A binder for this site, on a bacterial DUF433 domain-containing protein, faces a mixed chemical problem. The target's helices set nonpolar side chains among charged ones, while its loops expose backbone groups that give up their hydrogen bonds to water when buried. The binder here is a 123-residue nanobody.

Target sequence: MIESRTLEGLISKDPQIHNGRPTIAGTGNTVRAIAIMYKQGLTPEEITVELPLSLAQVYAALTYYHLNTDEIEADIRRDSEAELKEKYGRSING

Starting nanobody: EVQLVESGGGVVQPGGSLRLSCAASGFALSRAAMYWYRQAAGIERELIASINFLGRTSYVDSVKGRFTISRDNSENTMYLQMNSLRAEDTGLYYCTAIYFIRDGSSTDVATYWGQGTLVTVSS

The predicted pose of the binder on its target:
Amino acid sequence: MIESRTLEGLISKDPQIHNGRPTIAGTGNTVRAIAIMYKQGLTPEEITVELPLSLAQVYAALTYYHLNTDEIEADIRRDSEAELKEKYGRSING
Amino acid sequence: EVQLVESGGGVVQPGGSLRLSCAASGFALSRAAMYWYRQAAGIERELIASINFLGRTSYVDSVKGRFTISRDNSENTMYLQMNSLRAEDTGLYYCTAIYFIRDGSSTDVATYWGQGTLVTVSS
């Protein structure tokens, strides 16, 4: 018998998937990728068109993002600073 | 290898115009979110304009009506048309791409920066 689904467990962290970054459980789709699409003006429905995800999965990722905005934003910034330093030897923000 | 190369910077008088270019290689810019940032000496860089992969644009208030971001997918190049330039527009202008890496049911992002092109607005 299948019980009603809950929100628990929709987001996971697996050390072997994207260095433990939050992902949609059962996939390698990171919360930060979903958050970036959303911040750039894509609706949740448009995100489901771009990625093979359910609307429930997209909303779970966005909920995680809004609950943990500082964490996700810092992770995005760290990669941006590392890329610029590696390629050009300069900081993108002082 | 992914590269972003800015060009079109230079010295211009107040009220003048410049067109910056950002040529992308190693990915299709039609599948990335693209940005222009600027950084004046000694201060934090500022996001000034963006265009998402659906073509929607956004600008900060200080450049609205003066700057226009656009792209040409056939040349894999993004542009920033800068009109009515002011002294406070002086700075190093960077293009940036956020590219969505897709591998089966796995999606993450990579961020790439150009080296920057200098814009100097002075009399």

All structures and changes in binding are computed estimates, and none has been checked by experiment. Each round mutates the reference, the best design so far, beginning with the starting nanobody. Numbering is sequential along each chain rather than by an antibody scheme, and residues belong to the nanobody unless marked as the target's.

## Round 1: R56L and F100Y

Would R56L with F100Y help or hurt the interaction with the target?

Result: Hurt, the prediction says. In the reference, R56 in CDR2 forms a salt bridge with target E46 and a hydrogen bond to the backbone of target G41, while F100 in CDR3 rests on target A33, I36 and M37. The mutant cannot be placed reliably. Losing the charge or bringing a hydroxyl to a nonpolar patch could each be responsible.

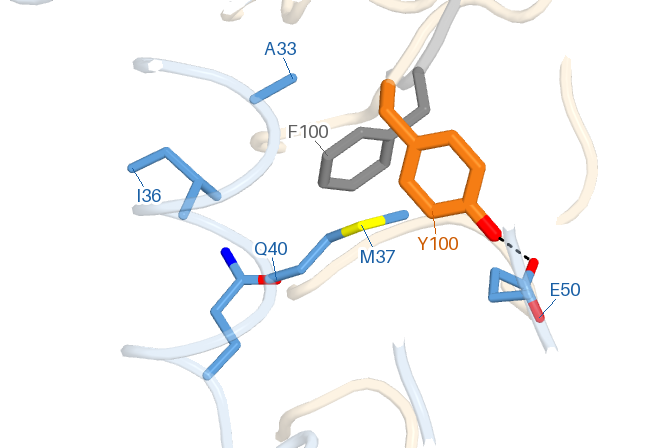
F100Y beside target A33, I36, M37, Q40 and E50, with the old side chain gray, the new one orange and the target's residues blue. Here and below, any dashes link polar atoms that lie close in one sampled model; a bond that most other predictions lack is treated as absent in the text.

## Round 2: V109I

What does V109I do to affinity for the target?

Result: It raises predicted affinity and enters the reference. V109 in CDR3 lies against target R32, A33 and I36, and isoleucine keeps target R32 and A33. Elsewhere, W113 gains contact with target S80 and Y112 leaves target E83. The extra carbon may fill the space against the helix better, though the contacts alone do not explain the gain.

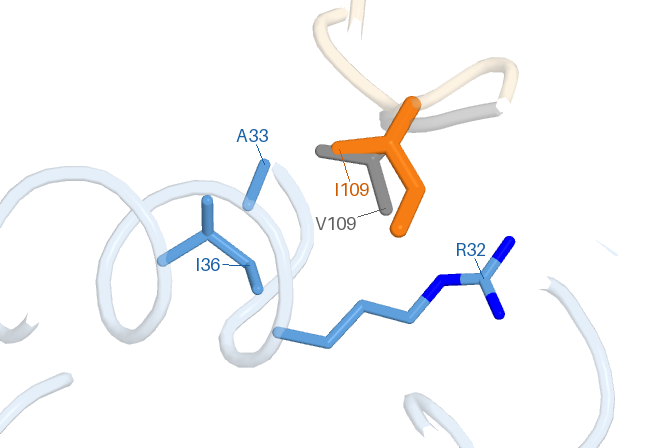
V109I beside target R32, A33 and I36.

## Round 3: S106T and T107Y

Will the target be bound less tightly after S106T and T107Y?

Result: Yes, far less tightly in the model. This stretch of CDR3 pairs its backbone with a target loop. Position 106 loses its hydrogen bond to target H18, positions 105 and 107 lose their backbone bonds to target G28, and R102 parts from target E50. Added bulk probably disturbs the pairing, but this round cannot separate the mutations.

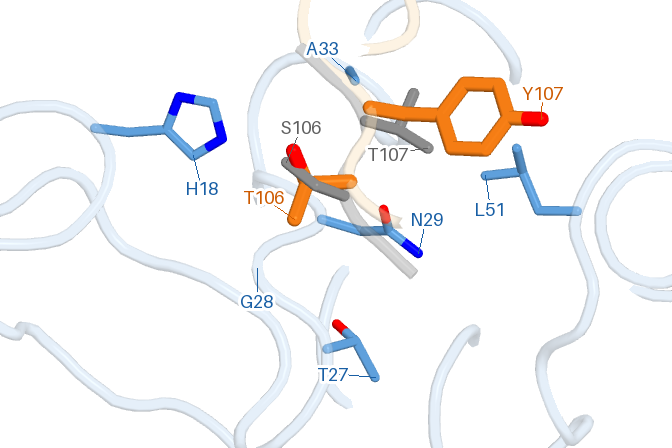
T107Y and S106T beside target H18, T27, G28, N29, A33 and L51.

## Round 4: S106W

Does binding rise after S106W?

Result: No, predicted binding falls. Tryptophan keeps the contact with target G28 and spreads over target I17 and H18, but gives up serine's hydrogen bond to that histidine. R102 also loses its bond to the backbone of target E50. A small polar group seems to be worth more here than extra surface.

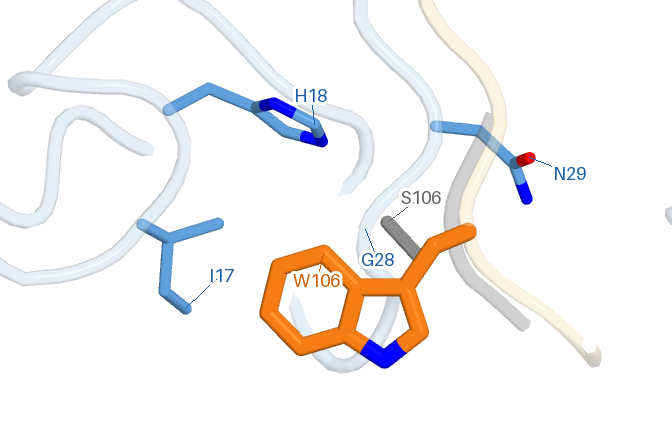
S106W beside target I17, H18, G28 and N29.

## Round 5: S50R and F100G

Would S50R with F100G help or hurt the interaction?

Result: They are predicted to hurt it badly, and no reliable bound arrangement emerges. S50 in CDR2 only grazes target Q40 in the reference, whereas F100 covers target A33, I36 and M37. Glycine removes that cover and arginine may crowd its surroundings, so either could contribute.

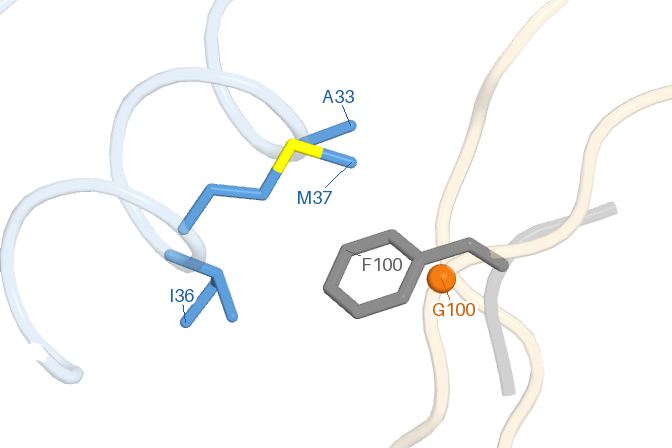
F100G beside target A33, I36 and M37.

## Round 6: Y35R and R102S

What do Y35R and R102S do to affinity?

Result: They reduce the computed affinity. Y35 in CDR1 leans on target Q40, which arginine hardly touches. R102 in CDR3 holds target E50 through a salt bridge and a hydrogen bond to its backbone, while serine finds no lasting partner. Both losses plausibly count, in unknown proportions.

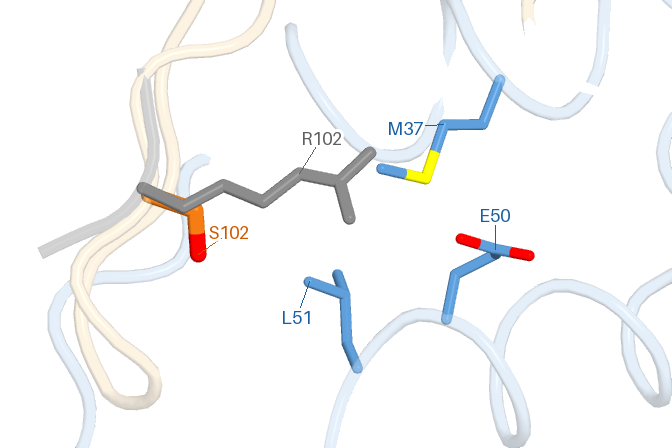
R102S beside target M37, E50 and L51.

## Round 7: R102N

Will the target be held less tightly after R102N?

Result: Yes, less tightly, as modelled. Asparagine, neutral and shorter, loses the bonds to target E50 and merely brushes target L51. The S105 backbone also lets go of target N29, and framework R45 comes near the like-charged target R90. This single mutation suggests that arginine's reach and charge matter at position 102.

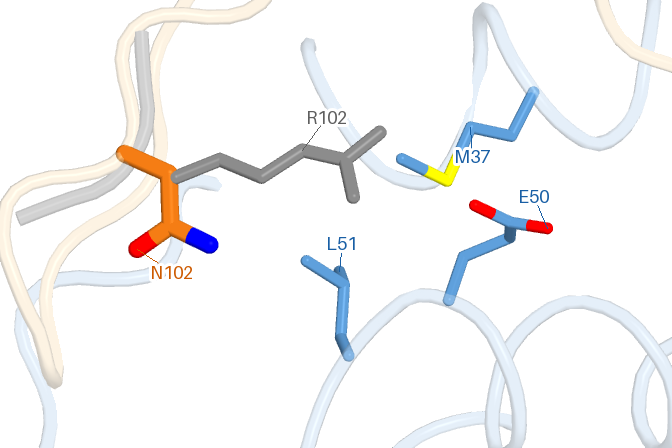
R102N beside target M37, E50 and L51.

## Round 8: A33V and S105D

Does binding rise after A33V and S105D?

Result: Yes, it is predicted to rise, and both mutations join V109I in the reference. The nanobody's position 33, in CDR1, touches target Q40 before and after. D105 keeps serine's backbone bonds to target G28 and N29 and adds contact with target T27, while the V2 backbone gains a bond to target K87. Broader contact with the target loop may help, but so may the larger valine.

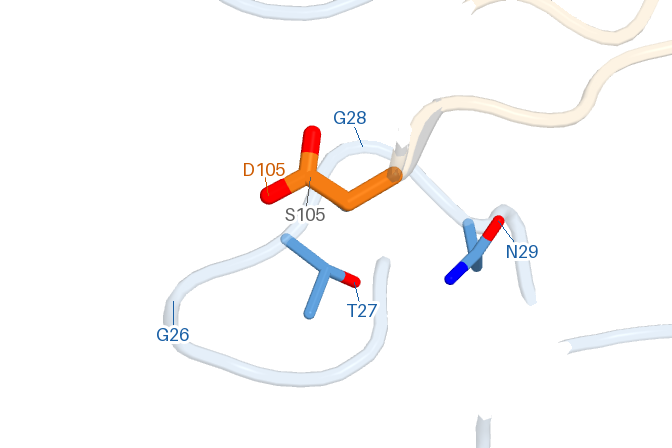
S105D beside target G26, T27, G28 and N29.

## Round 9: D105P

Would D105P help or hurt the interaction with the target?

Result: Hurt, according to the model. Proline preserves the backbone bonds to target G28 and N29 but loses the contact with target T27. Aspartate's side chain therefore appears to contribute, although proline's rigid ring might also strain CDR3.

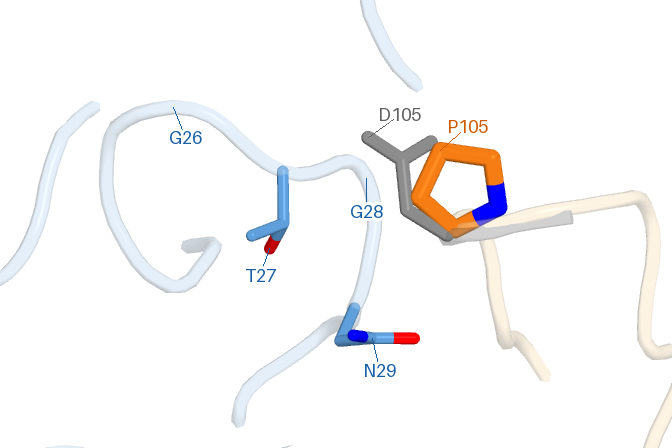
D105P beside target G26, T27, G28 and N29.

## Round 10: D108K

What happens to affinity with D108K?

Result: Predicted affinity drops sharply. D108 in CDR3 nestles against target H18 and T30, hydrogen bonds to that threonine and forms a salt bridge with target R32. With lysine, the complex has no dependable geometry. The likely cause is that a longer, positive side chain now faces a positive partner.

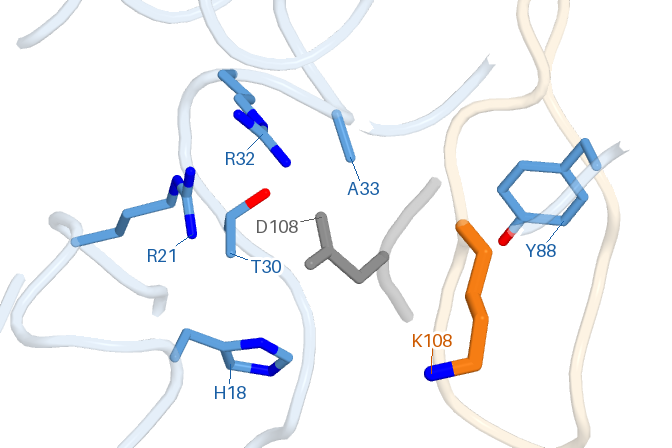
D108K beside target H18, R21, T30, R32, A33 and Y88.

## Round 11: F53R and D105N

Will the target be bound less tightly after F53R and D105N?

Result: Yes, weaker binding is expected. F53 in CDR2 lies on target L42 and E50. Arginine makes a salt bridge to the glutamate but leaves the leucine, and R56 loses its own bridge to target E46. N105 still engages target T27, G28 and N29. The new ion pair seems insufficient to repay the losses, though removing the charge at 105 may share the blame.

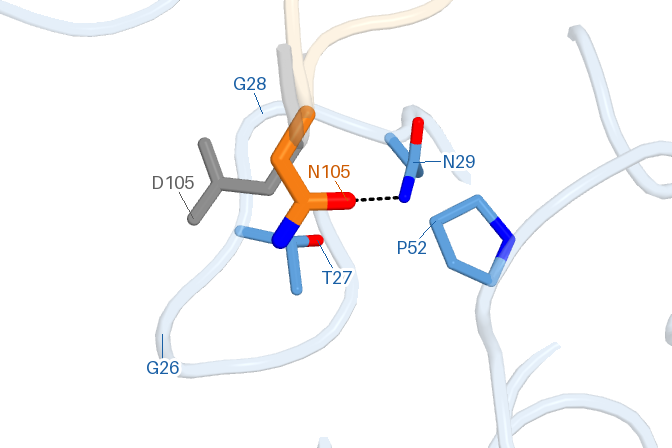
D105N beside target G26, T27, G28, N29 and P52.

## Round 12: T107Y

Does binding rise after T107Y alone?

Result: No, it falls steeply in the prediction. Like threonine, tyrosine touches target N29 and L51 and pairs with the backbone of target T30. However, the side-chain hydrogen bond to target N29 disappears, positions 105 and 107 lose their backbone bonds to target G28, and D105 leaves target T27. The ring probably pries the loops apart, and it needs no help from S106T to cause a large loss.

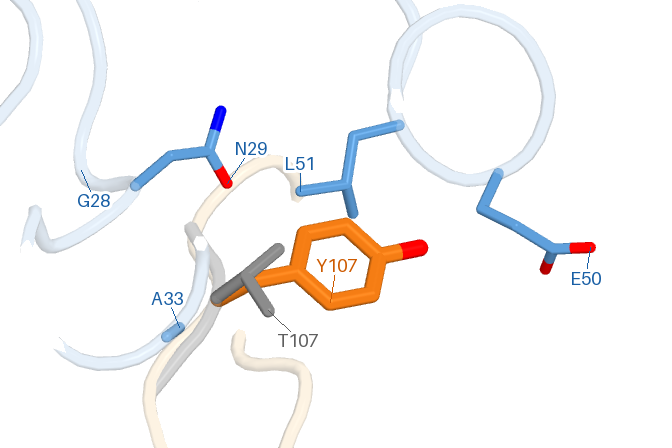
T107Y beside target G28, N29, A33, E50 and L51.

## Round 13: F53I

Would F53I help or hurt the interaction?

Result: It is predicted to help, and it is carried into the reference. Isoleucine meets target L42 and E50 just as phenylalanine does, so no change of partners explains the gain. A compact, branched hydrocarbon may simply fit them more comfortably than a flat ring.

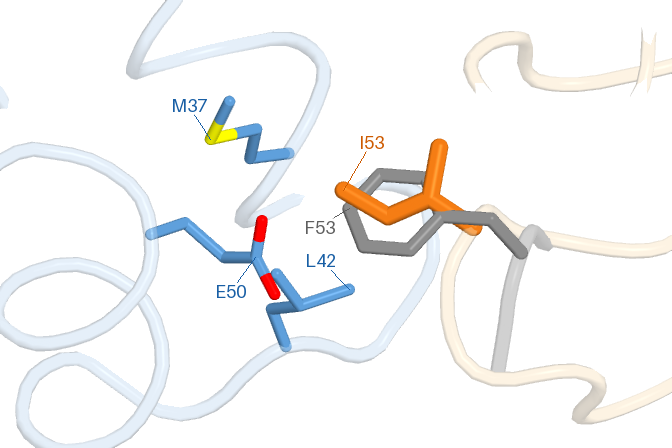
F53I beside target M37, L42 and E50.

## Round 14: F100V

What does F100V do to affinity for the target?

Result: It reduces modelled affinity. Valine scarcely reaches target A33, I36 and M37, and the nanobody shifts. Y35 and S50 lose their hold on target Q40, while D108 gains a bond to target H18 and T111 meets target I76 and R77. These additions apparently cannot replace the ring's coverage of the nonpolar patch.

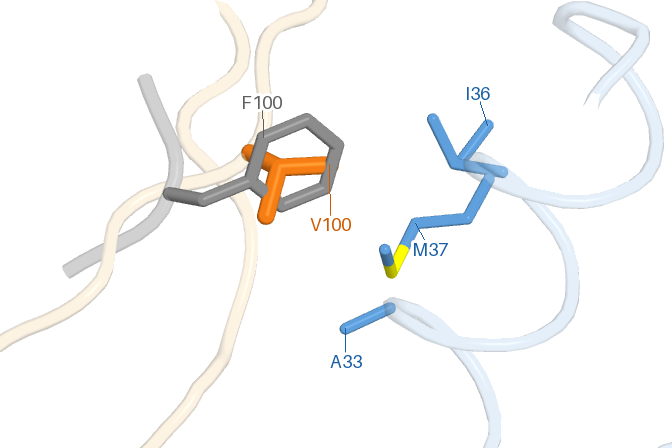
F100V beside target A33, I36 and M37.

## Round 15: F100L

Will the target be bound less tightly after F100L?

Result: Yes, much less tightly, the model predicts. Leucine retains target M37 but misses target A33 and I36, and R102 loses its bond to the backbone of target E50. Nonpolar character alone seems inadequate without phenylalanine's broad shape. The contacts do not make clear why leucine fares worse than the smaller valine.

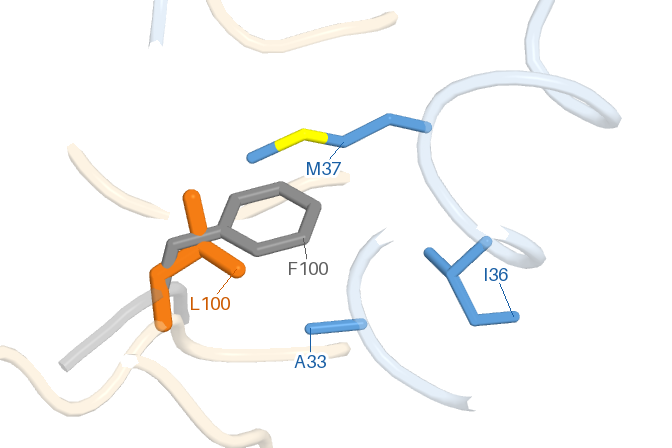
F100L beside target A33, I36 and M37.

## Round 16: I53Y

Does binding rise after I53Y?

Result: No, computed binding falls a long way. Tyrosine stays on target L42 but loses target E50. Its CDR2 neighbours suffer too: S50 loses its bond to target Q40, N52 leaves target L42, and L54 leaves target E46. A long ring tipped with a hydroxyl may unsettle the loop where isoleucine fits.

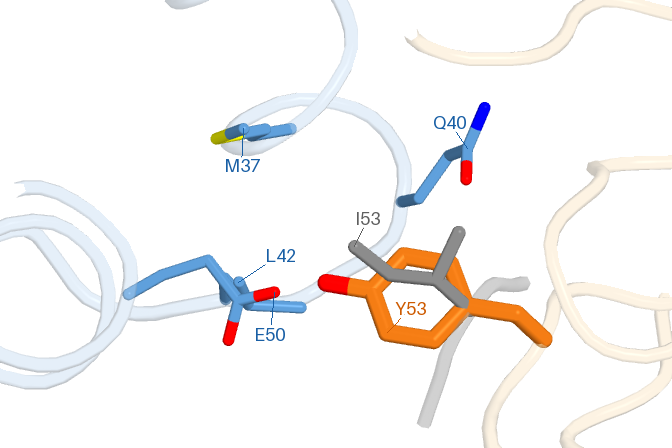
I53Y beside target M37, Q40, L42 and E50.

## Round 17: T107D and T111H

Would T107D with T111H help or hurt the interaction?

Result: Hurt, by prediction. In CDR3, T111 touches only target S80, whereas histidine also reaches target D79 and E83 and bonds to the backbone of target I76. D107, however, loses the backbone bond to target G28 and the side-chain contacts with target N29, and R102 loses its salt bridge to target E50. Damage around 107 may outweigh any benefit at 111, but neither effect is isolated.

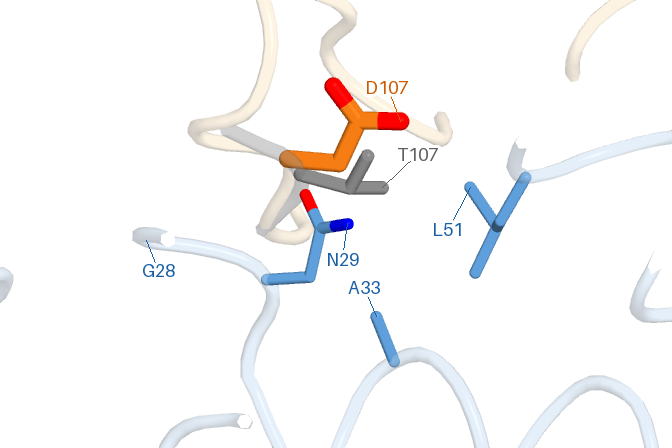
T107D beside target G28, N29, A33 and L51.

## Round 18: T107N and T111K

What do T107N and T111K do to affinity?

Result: They greatly reduce predicted affinity. Asparagine gives up threonine's whole network with target G28, N29, T30 and L51, and only skims target H18. K111 trades contact with target S80 for a bond to the backbone of target I76. Lost loop pairing fits the other mutations at 107, although lysine may add to the cost.

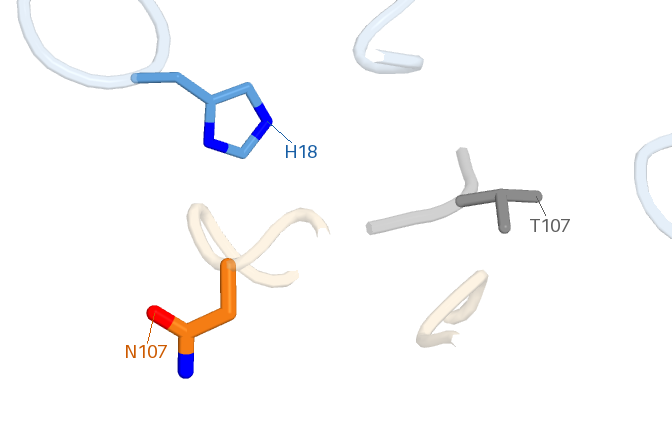
T107N beside target H18, with the old binder laid onto the new pose.

## What the target wants

The best design is the reference from round 13, which carries A33V, F53I, S105D and V109I. It is predicted to bind far better than the start, and its interface is modelled with confidence.

Final nanobody: EVQLVESGGGVVQPGGSLRLSCAASGFALSRAVMYWYRQAAGIERELIASINILGRTSYVDSVKGRFTISRDNSENTMYLQMNSLRAEDTGLYYCTAIYFIRDGDSTDIATYWGQGTLVTVSS

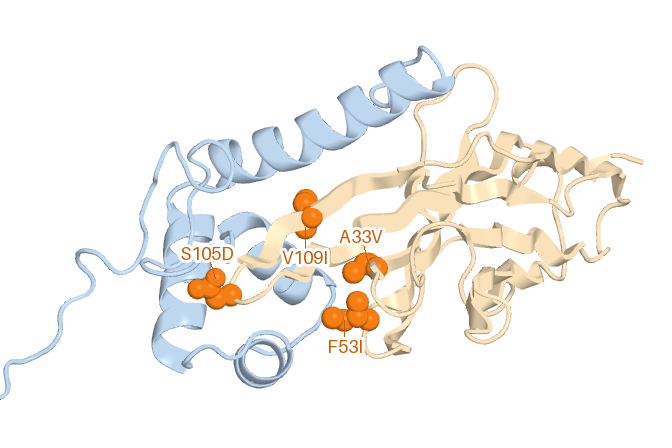
The whole final complex, with the target pale blue, the binder pale orange and side chains that differ from the start as orange spheres.

The predictions favor a CDR3 that lies backbone to backbone with target G28 and T30. That means small hydroxyl-bearing residues at S106 and T107, preceded by aspartate at 105. They also favor matched charges, with R102 reaching target E50 and D108 facing target R32. On the nonpolar helix face, phenylalanine at 100 spans target A33, I36 and M37, and isoleucine is preferred to valine at 109.

In CDR2, a branched nonpolar residue at 53 suits target L42 and E50. V33 and Y35 against target Q40, and R56 against target E46, also belong to the favored interface, though their separate contributions are untested.

The predictions argue against large rings at 106 or 107, tyrosine at 53, proline at 105, smaller side chains at 100, short neutral ones at 102 and a positive charge at 108. Added contacts are not expected to help when they come at the expense of the loop pairing or an existing salt bridge.